Target, a YppF family protein from Bacillales: MNLEKLISQFIETKNRQPENADELLDFLQRSYLTGQVTLSQYQSLFRVLQDRGAKKPDYFNDETKTETMKA

Starting nanobody (VHH): QVQLQESGGGLVQPGGSLRLSCAASGSISSFMYMGWYRQDPGKGRELVALIFRSGGTNYAGSVKGRFTISRDNAKNTVYLEMSSLKPEDTAVYYCNATDIGSSSPFERFWGQGTQVTVSS

Backbone model:
Amino acid sequence: MNLEKLISQFIETKNRQPENADELLDFLQRSYLTGQVTLSQYQSLFRVLQDRGAKKPDYFNDETKTETMKA
Amino acid sequence: QVQLQESGGGLVQPGGSLRLSCAASGSISSFMYMGWYRQDPGKGRELVALIFRSGGTNYAGSVKGRFTISRDNAKNTVYLEMSSLKPEDTAVYYCNATDIGSSSPFERFWGQGTQVTVSS
């Protein structure tokens, strides 16, 4: 899964283009929670989106989520 | 800053075909994707088709199977081949290019638009 495919999936789902990297990050997080992307894909794309201006925290990074993650 | 110029719009009968062109003033290879939007008066812009740098495409459900987006990097031009045109395709068609850099919101460049009118 790469950034282009994430954007394509956003467009197929939302019928519009994303406005910014945080909007794509919200979509990525939903896709991870619903099982549409793996953890590895999520982590890779999260970093790509940070490089493109995403500012929201990584709620699923092992360094940030290990103390707050629950079943 | 890239400037985009659309051409190829016009009046056509239902069932007809048109080819829209979007010529860029500079290289289009750096944009993550380019595409076409359309707009009726008093409404927001509706996504029609996108083409990614890799060549991947997306289409609105209403045009899928009838419209084809393509690009020519050597000519810095994106095309929209429209066939089986219907009256509901009547709109101003805008070319768009999106630069997914570090900026928020994403940088977008728009053309001036070209009118497509489908009427019997």

The site spans a target helix carrying L3, E4, I7, S8 and I11, a loop from Q17 to N20, and the helical residues A21, L24 and R52. The nanobody's CDR1 and CDR2 lie mainly along that helix, while CDR3 reaches the loop and target R52. From here on, target residues are marked as such and all others are the binder's, numbered sequentially rather than by an antibody scheme. Every structure and effect here is computed, and none is confirmed by experiment.

With M32->L, F52->S and S54->Y, the starting design is predicted to bind far more weakly. In the start, M32 rests against target L3 and E4, F52 covers target E4, I7 and S8, and S54 hydrogen-bonds to target E4. The variant has no reliable pose. Removing a ring and crowding a small polar position could each hurt.

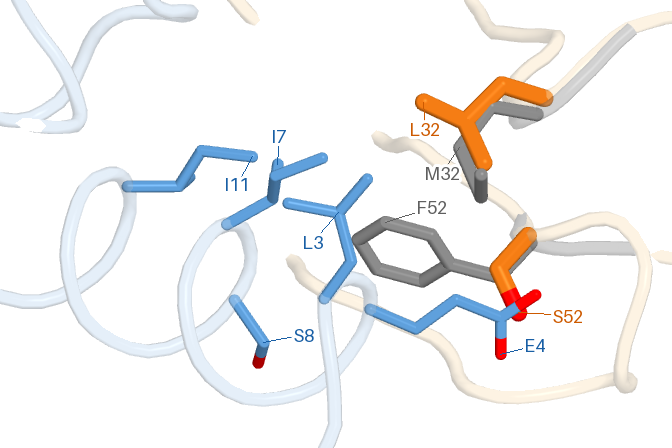
M32->L and F52->S laid onto the earlier pose near target L3, E4, I7 and S8, with old side chains gray, new ones orange and target residues blue. Throughout, dashed lines are the polar contacts of just the one model drawn; a bond that most other predictions lack is treated as absent in the text.

The variant S103->N, S104->T, F106->T is predicted to bind more weakly than the start. The serines only graze the target, and their replacements make no lasting contact. F106 lies across target P18 through A21 and L24, with a backbone hydrogen bond to target E19, whereas T106 merely brushes target E19 and N20. A new salt bridge from D99 to target R52 apparently cannot make up for that lost coverage.

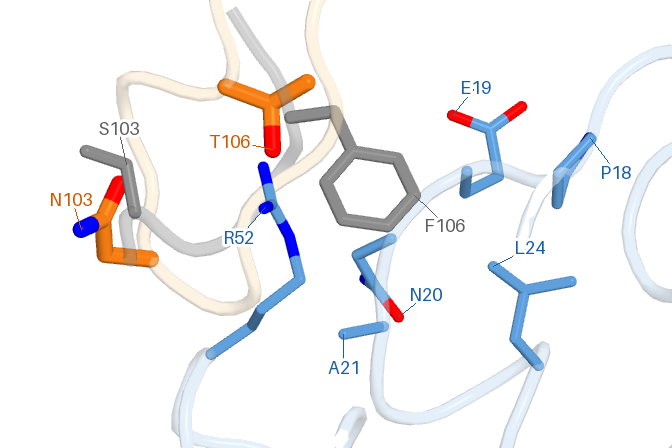
F106->T and S103->N beside target P18, E19, N20 and R52.

Pairing I100->L with F106->M gives far weaker predicted binding. L100 reaches target L3, L24 and R52 but lacks I100's backbone hydrogen bond to target R52. M106 retains packing on target P18, N20 and L24, yet loses target E19 and A21. A flexible chain may brace this loop less well than a flat ring.

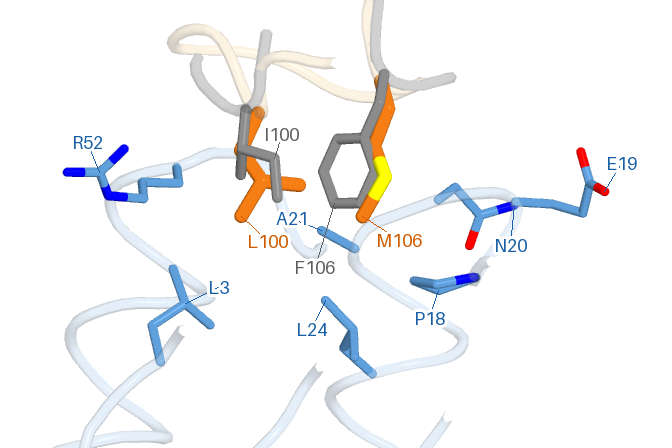
F106->M and I100->L among target L3, P18, N20, L24 and R52.

S54->Y, N96->H and T98->Q together are predicted to bind far more weakly. Each enlarges a small hydrogen-bonding residue: S54 serves target E4, while N96 and T98 serve target Q17. The new side chains can also hydrogen-bond, but may be too long for these spaces. No dependable pose emerges to check this.

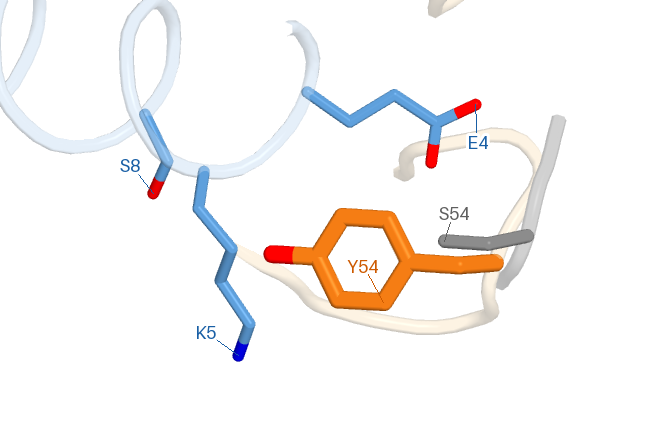
S54->Y near target E4, K5 and S8.

For F52->N with F106->M, predicted binding is much weaker, and the model cannot place the binder with confidence. The pair removes aromatic packing from both the target helix and its loop, a plausible double cost.

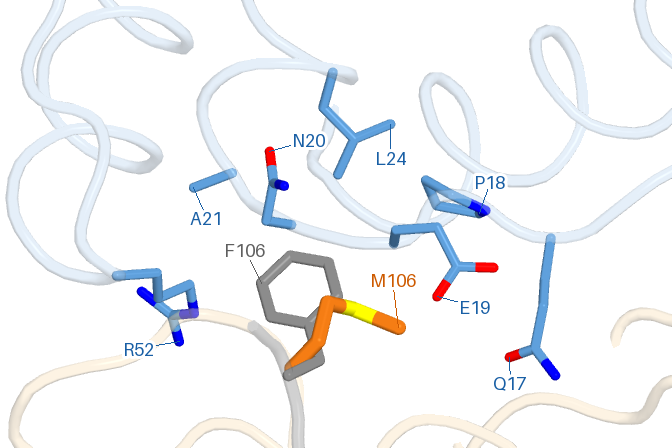
F106->M laid onto the earlier pose beside target P18, E19, N20 and L24.

The combination L50->D, F52->Y is also predicted to bind far more weakly, with no trustworthy pose. L50 had packed against target I11, a poor neighbor for a charged carboxylate. Tyrosine keeps the ring at 52, so the aspartate is the more obvious suspect, though the added hydroxyl is not cleared.

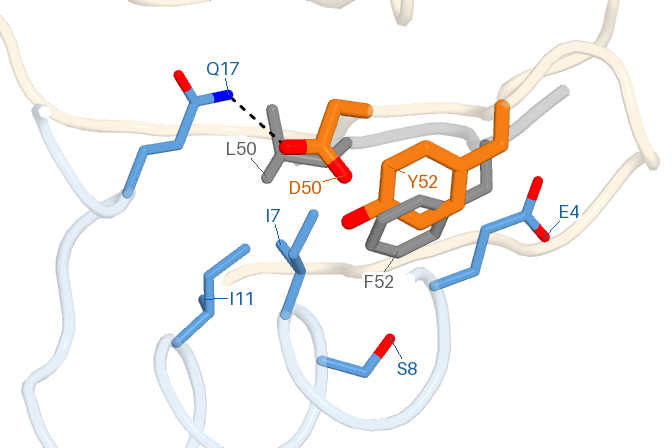
F52->Y and L50->D facing target E4, I7, S8 and I11.

With Y33->F and R108->N, the nanobody is predicted to bind more tightly, and this variant becomes the current lead. F33 still packs on target I7 and Q17, without tyrosine's hydrogen bond to the latter. N108 keeps a hydrogen bond to target Q17 but gives up arginine's bond to the target P18 backbone and salt bridge with target E19. N96 also lets go of target Q17. These losses do not explain the gain, although fewer polar groups around target Q17 might cost less to strip of water.

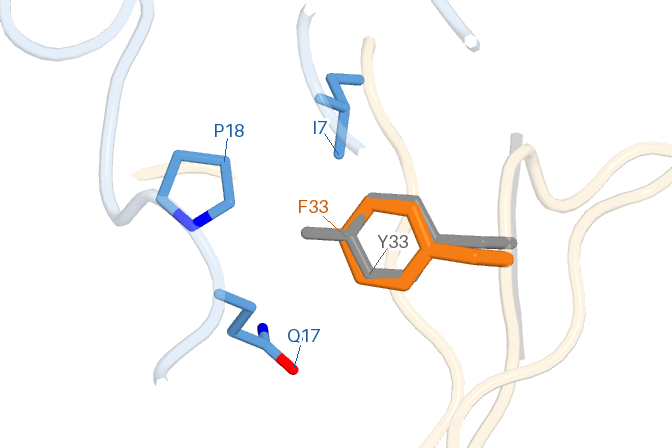
Y33->F beside target I7, Q17 and P18.

Adding L50->I and G56->R gives tighter predicted binding, and both are carried forward. I50 preserves the hydrophobic contact with target I11. Where glycine hardly reached target E4, R56 forms a salt bridge with it and lies along target K5. The added reach is a plausible benefit, but isoleucine's branched shape may also contribute.

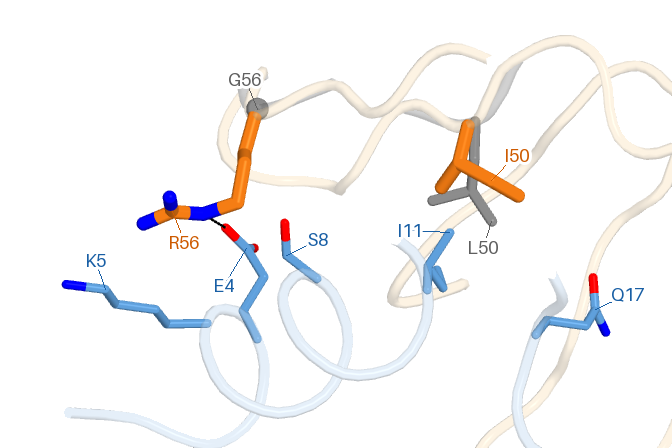
G56->R and L50->I along target E4, K5, S8 and I11.

S102->T with S104->K is predicted to bind about as tightly as the current lead, which stays. Both serines sit at the fringe. T102 now packs on target R52, and K104 meets target N20 and forms a salt bridge with target D22. Such edge contacts may gain little over contact with water.

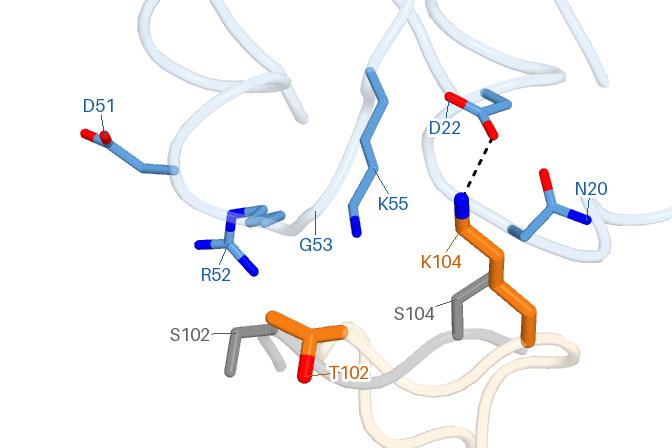
S102->T and S104->K near target N20, D22 and R52.

The variant F33->Y, I50->L, R56->S is predicted to bind far more weakly. Y33 regains its hydrogen bond to target Q17, L50 touches target S8 and I11, and S56 replaces the salt bridge to target E4 with a hydrogen bond. Meanwhile S54 loses its backbone bond to target E4, and N58 loses the target S8 backbone and I11. CDR2 appears to sit less well, and restoring the hydroxyl does not rescue the variant.

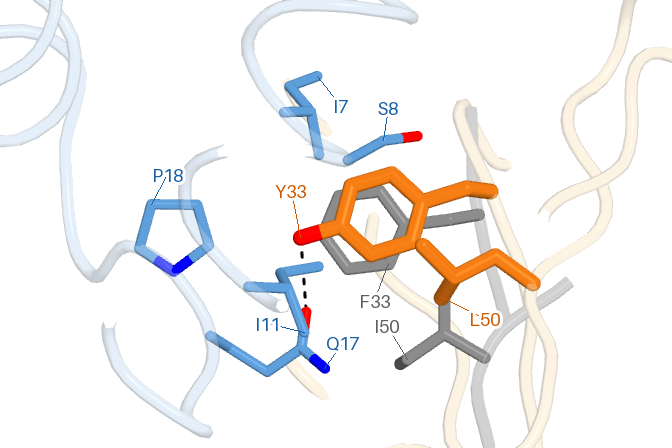
F33->Y and I50->L near target I7, S8, I11 and Q17.

R56->L and S102->D leave predicted binding essentially unchanged, and neither is kept. L56 packs on target K5 and S8 with no salt bridge, while D102 only skims target D51 and R52. This suggests that bulk along the helix can serve at 56 as well as charge.

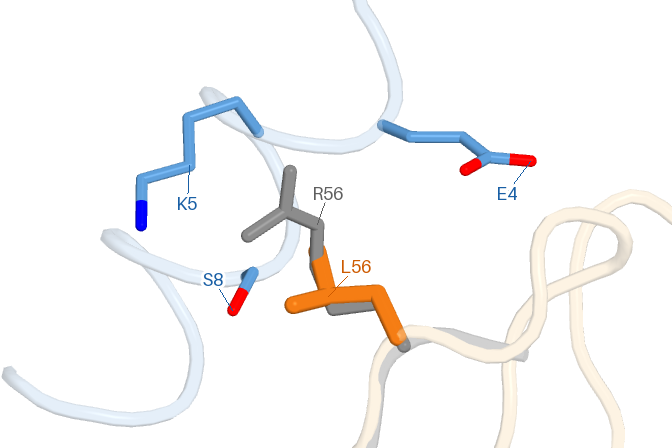
R56->L beside target E4, K5 and S8.

Predicted binding is again about level with R53->N, I100->L and S103->T, so the current lead stands. Positions 53 and 103 remain marginal, near target E4 and R52 respectively. L100 trades packing on target R52 for target I7 and keeps the backbone hydrogen bond to target R52.

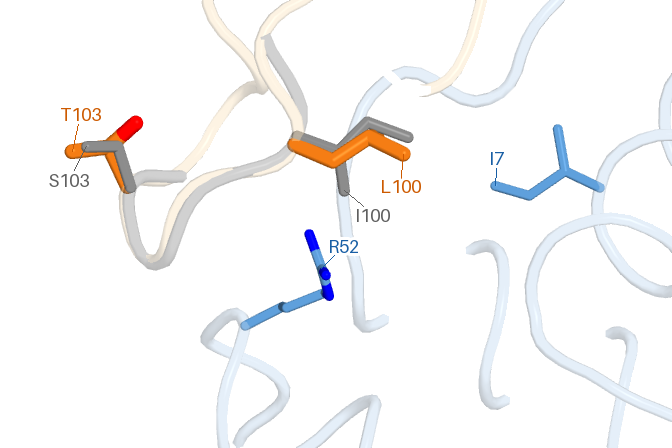
I100->L and S103->T near target I7 and R52.

Combining F33->L with S54->R yields a variant predicted to bind more weakly. L33 scarcely reaches target I7 and leaves target Q17, both of which the ring covered. R54 lies against target E4 without serine's hydrogen bonds, and R56 loses its salt bridge there. An opposite charge apparently does not guarantee a good fit, though either mutation could be responsible.

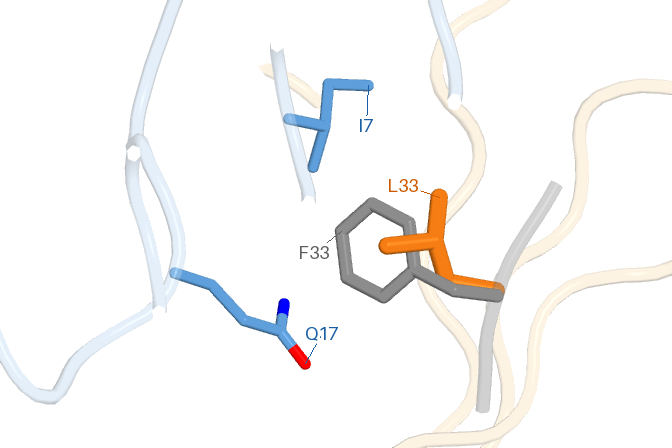
F33->L next to target I7 and Q17.

M32->L plus I100->L is predicted to bind much like the current lead and is set aside. L32 keeps methionine's contact with target L3 and adds target E4. L100 holds the backbone bond to target R52 but no longer packs on it. With both leucines tolerated here, suspicion for the earlier losses shifts toward positions 52, 54 and 106, although the background differs.

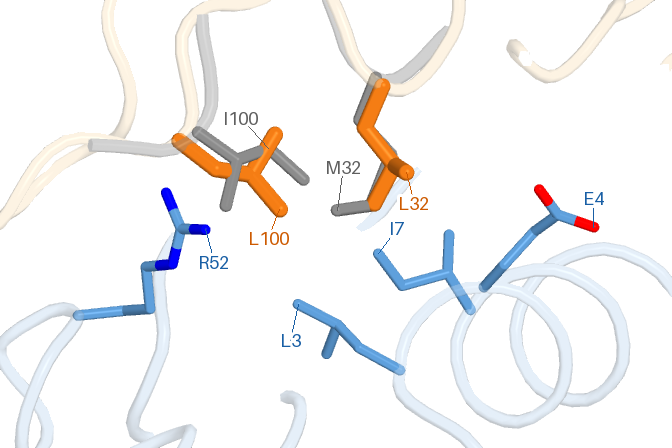
M32->L and I100->L near target L3, E4, I7 and R52.

With F33->N and S103->K, predicted binding is weaker. N33 hydrogen-bonds to target Q17 but abandons the ring's packing on target I7 and Q17, and N108 loses its own bond to target Q17. K103, like serine, hardly meets target R52. As with leucine at 33, missing ring coverage is the likely cost.

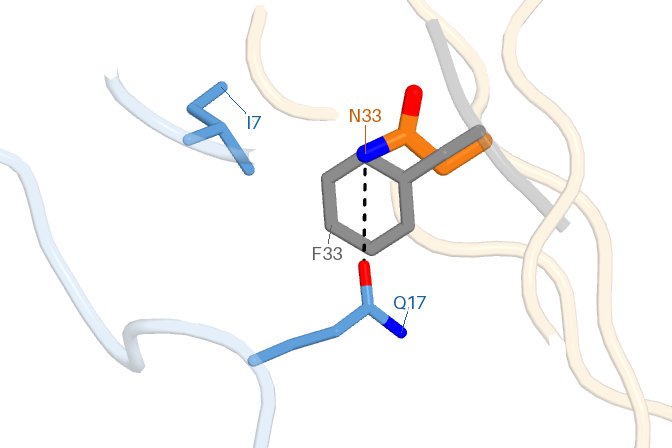
F33->N facing target I7 and Q17.

The variant I100->F, S104->G, P105->L is predicted to bind more tightly and becomes the current lead. F100 keeps isoleucine's contacts with target R52 and extends into a hydrophobic patch of target L3, A21 and L49. G104 forms backbone hydrogen bonds with target A21 and R52, where serine only grazed target N20. L105 stays peripheral, as proline was. M32 shifts from target L3 to I7, and F106 from target A21 to I7. A freer CDR3 backbone may help the larger ring settle, but the mutations' shares cannot be separated.

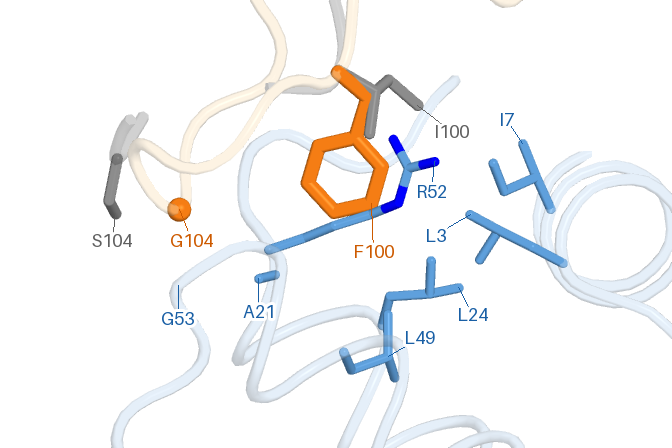
I100->F and S104->G among target L3, A21, L49 and R52.

This is the best design overall, predicted to bind far more tightly than the start and with a confident interface. It carries Y33->F, L50->I, G56->R, I100->F, S104->G, P105->L and R108->N.

Final sequence: QVQLQESGGGLVQPGGSLRLSCAASGSISSFMFMGWYRQDPGKGRELVAIIFRSGRTNYAGSVKGRFTISRDNAKNTVYLEMSSLKPEDTAVYYCNATDFGSSGLFENFWGQGTQVTVSS

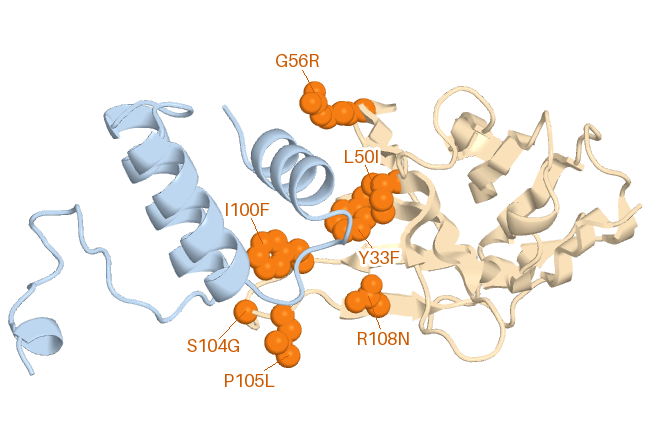
The final complex, target pale blue and binder pale orange, with side chains that differ from the start as orange spheres.

For this target, the predictions favor hydrophobic coverage framed by compact hydrogen-bonding groups. Phenylalanine suits 33 over target I7 and Q17, 52 along the helix, 100 in the patch by target L49, and 106 against the loop. Position 50 favors a hydrophobic side chain such as isoleucine at target I11, and 56 accepts arginine or leucine along the helix. The favored polar contacts are S54 to target E4, N58 to target S8, and Y37 and N108 to target Q17, with backbone bonds from F100, G104 and F106.

Although mutations were only tested in groups, the predictions argue against giving up the rings at 33, 52 or 106, enlarging S54, or putting a charge against target I11. Extra charges at the CDR3 fringe show no predicted benefit.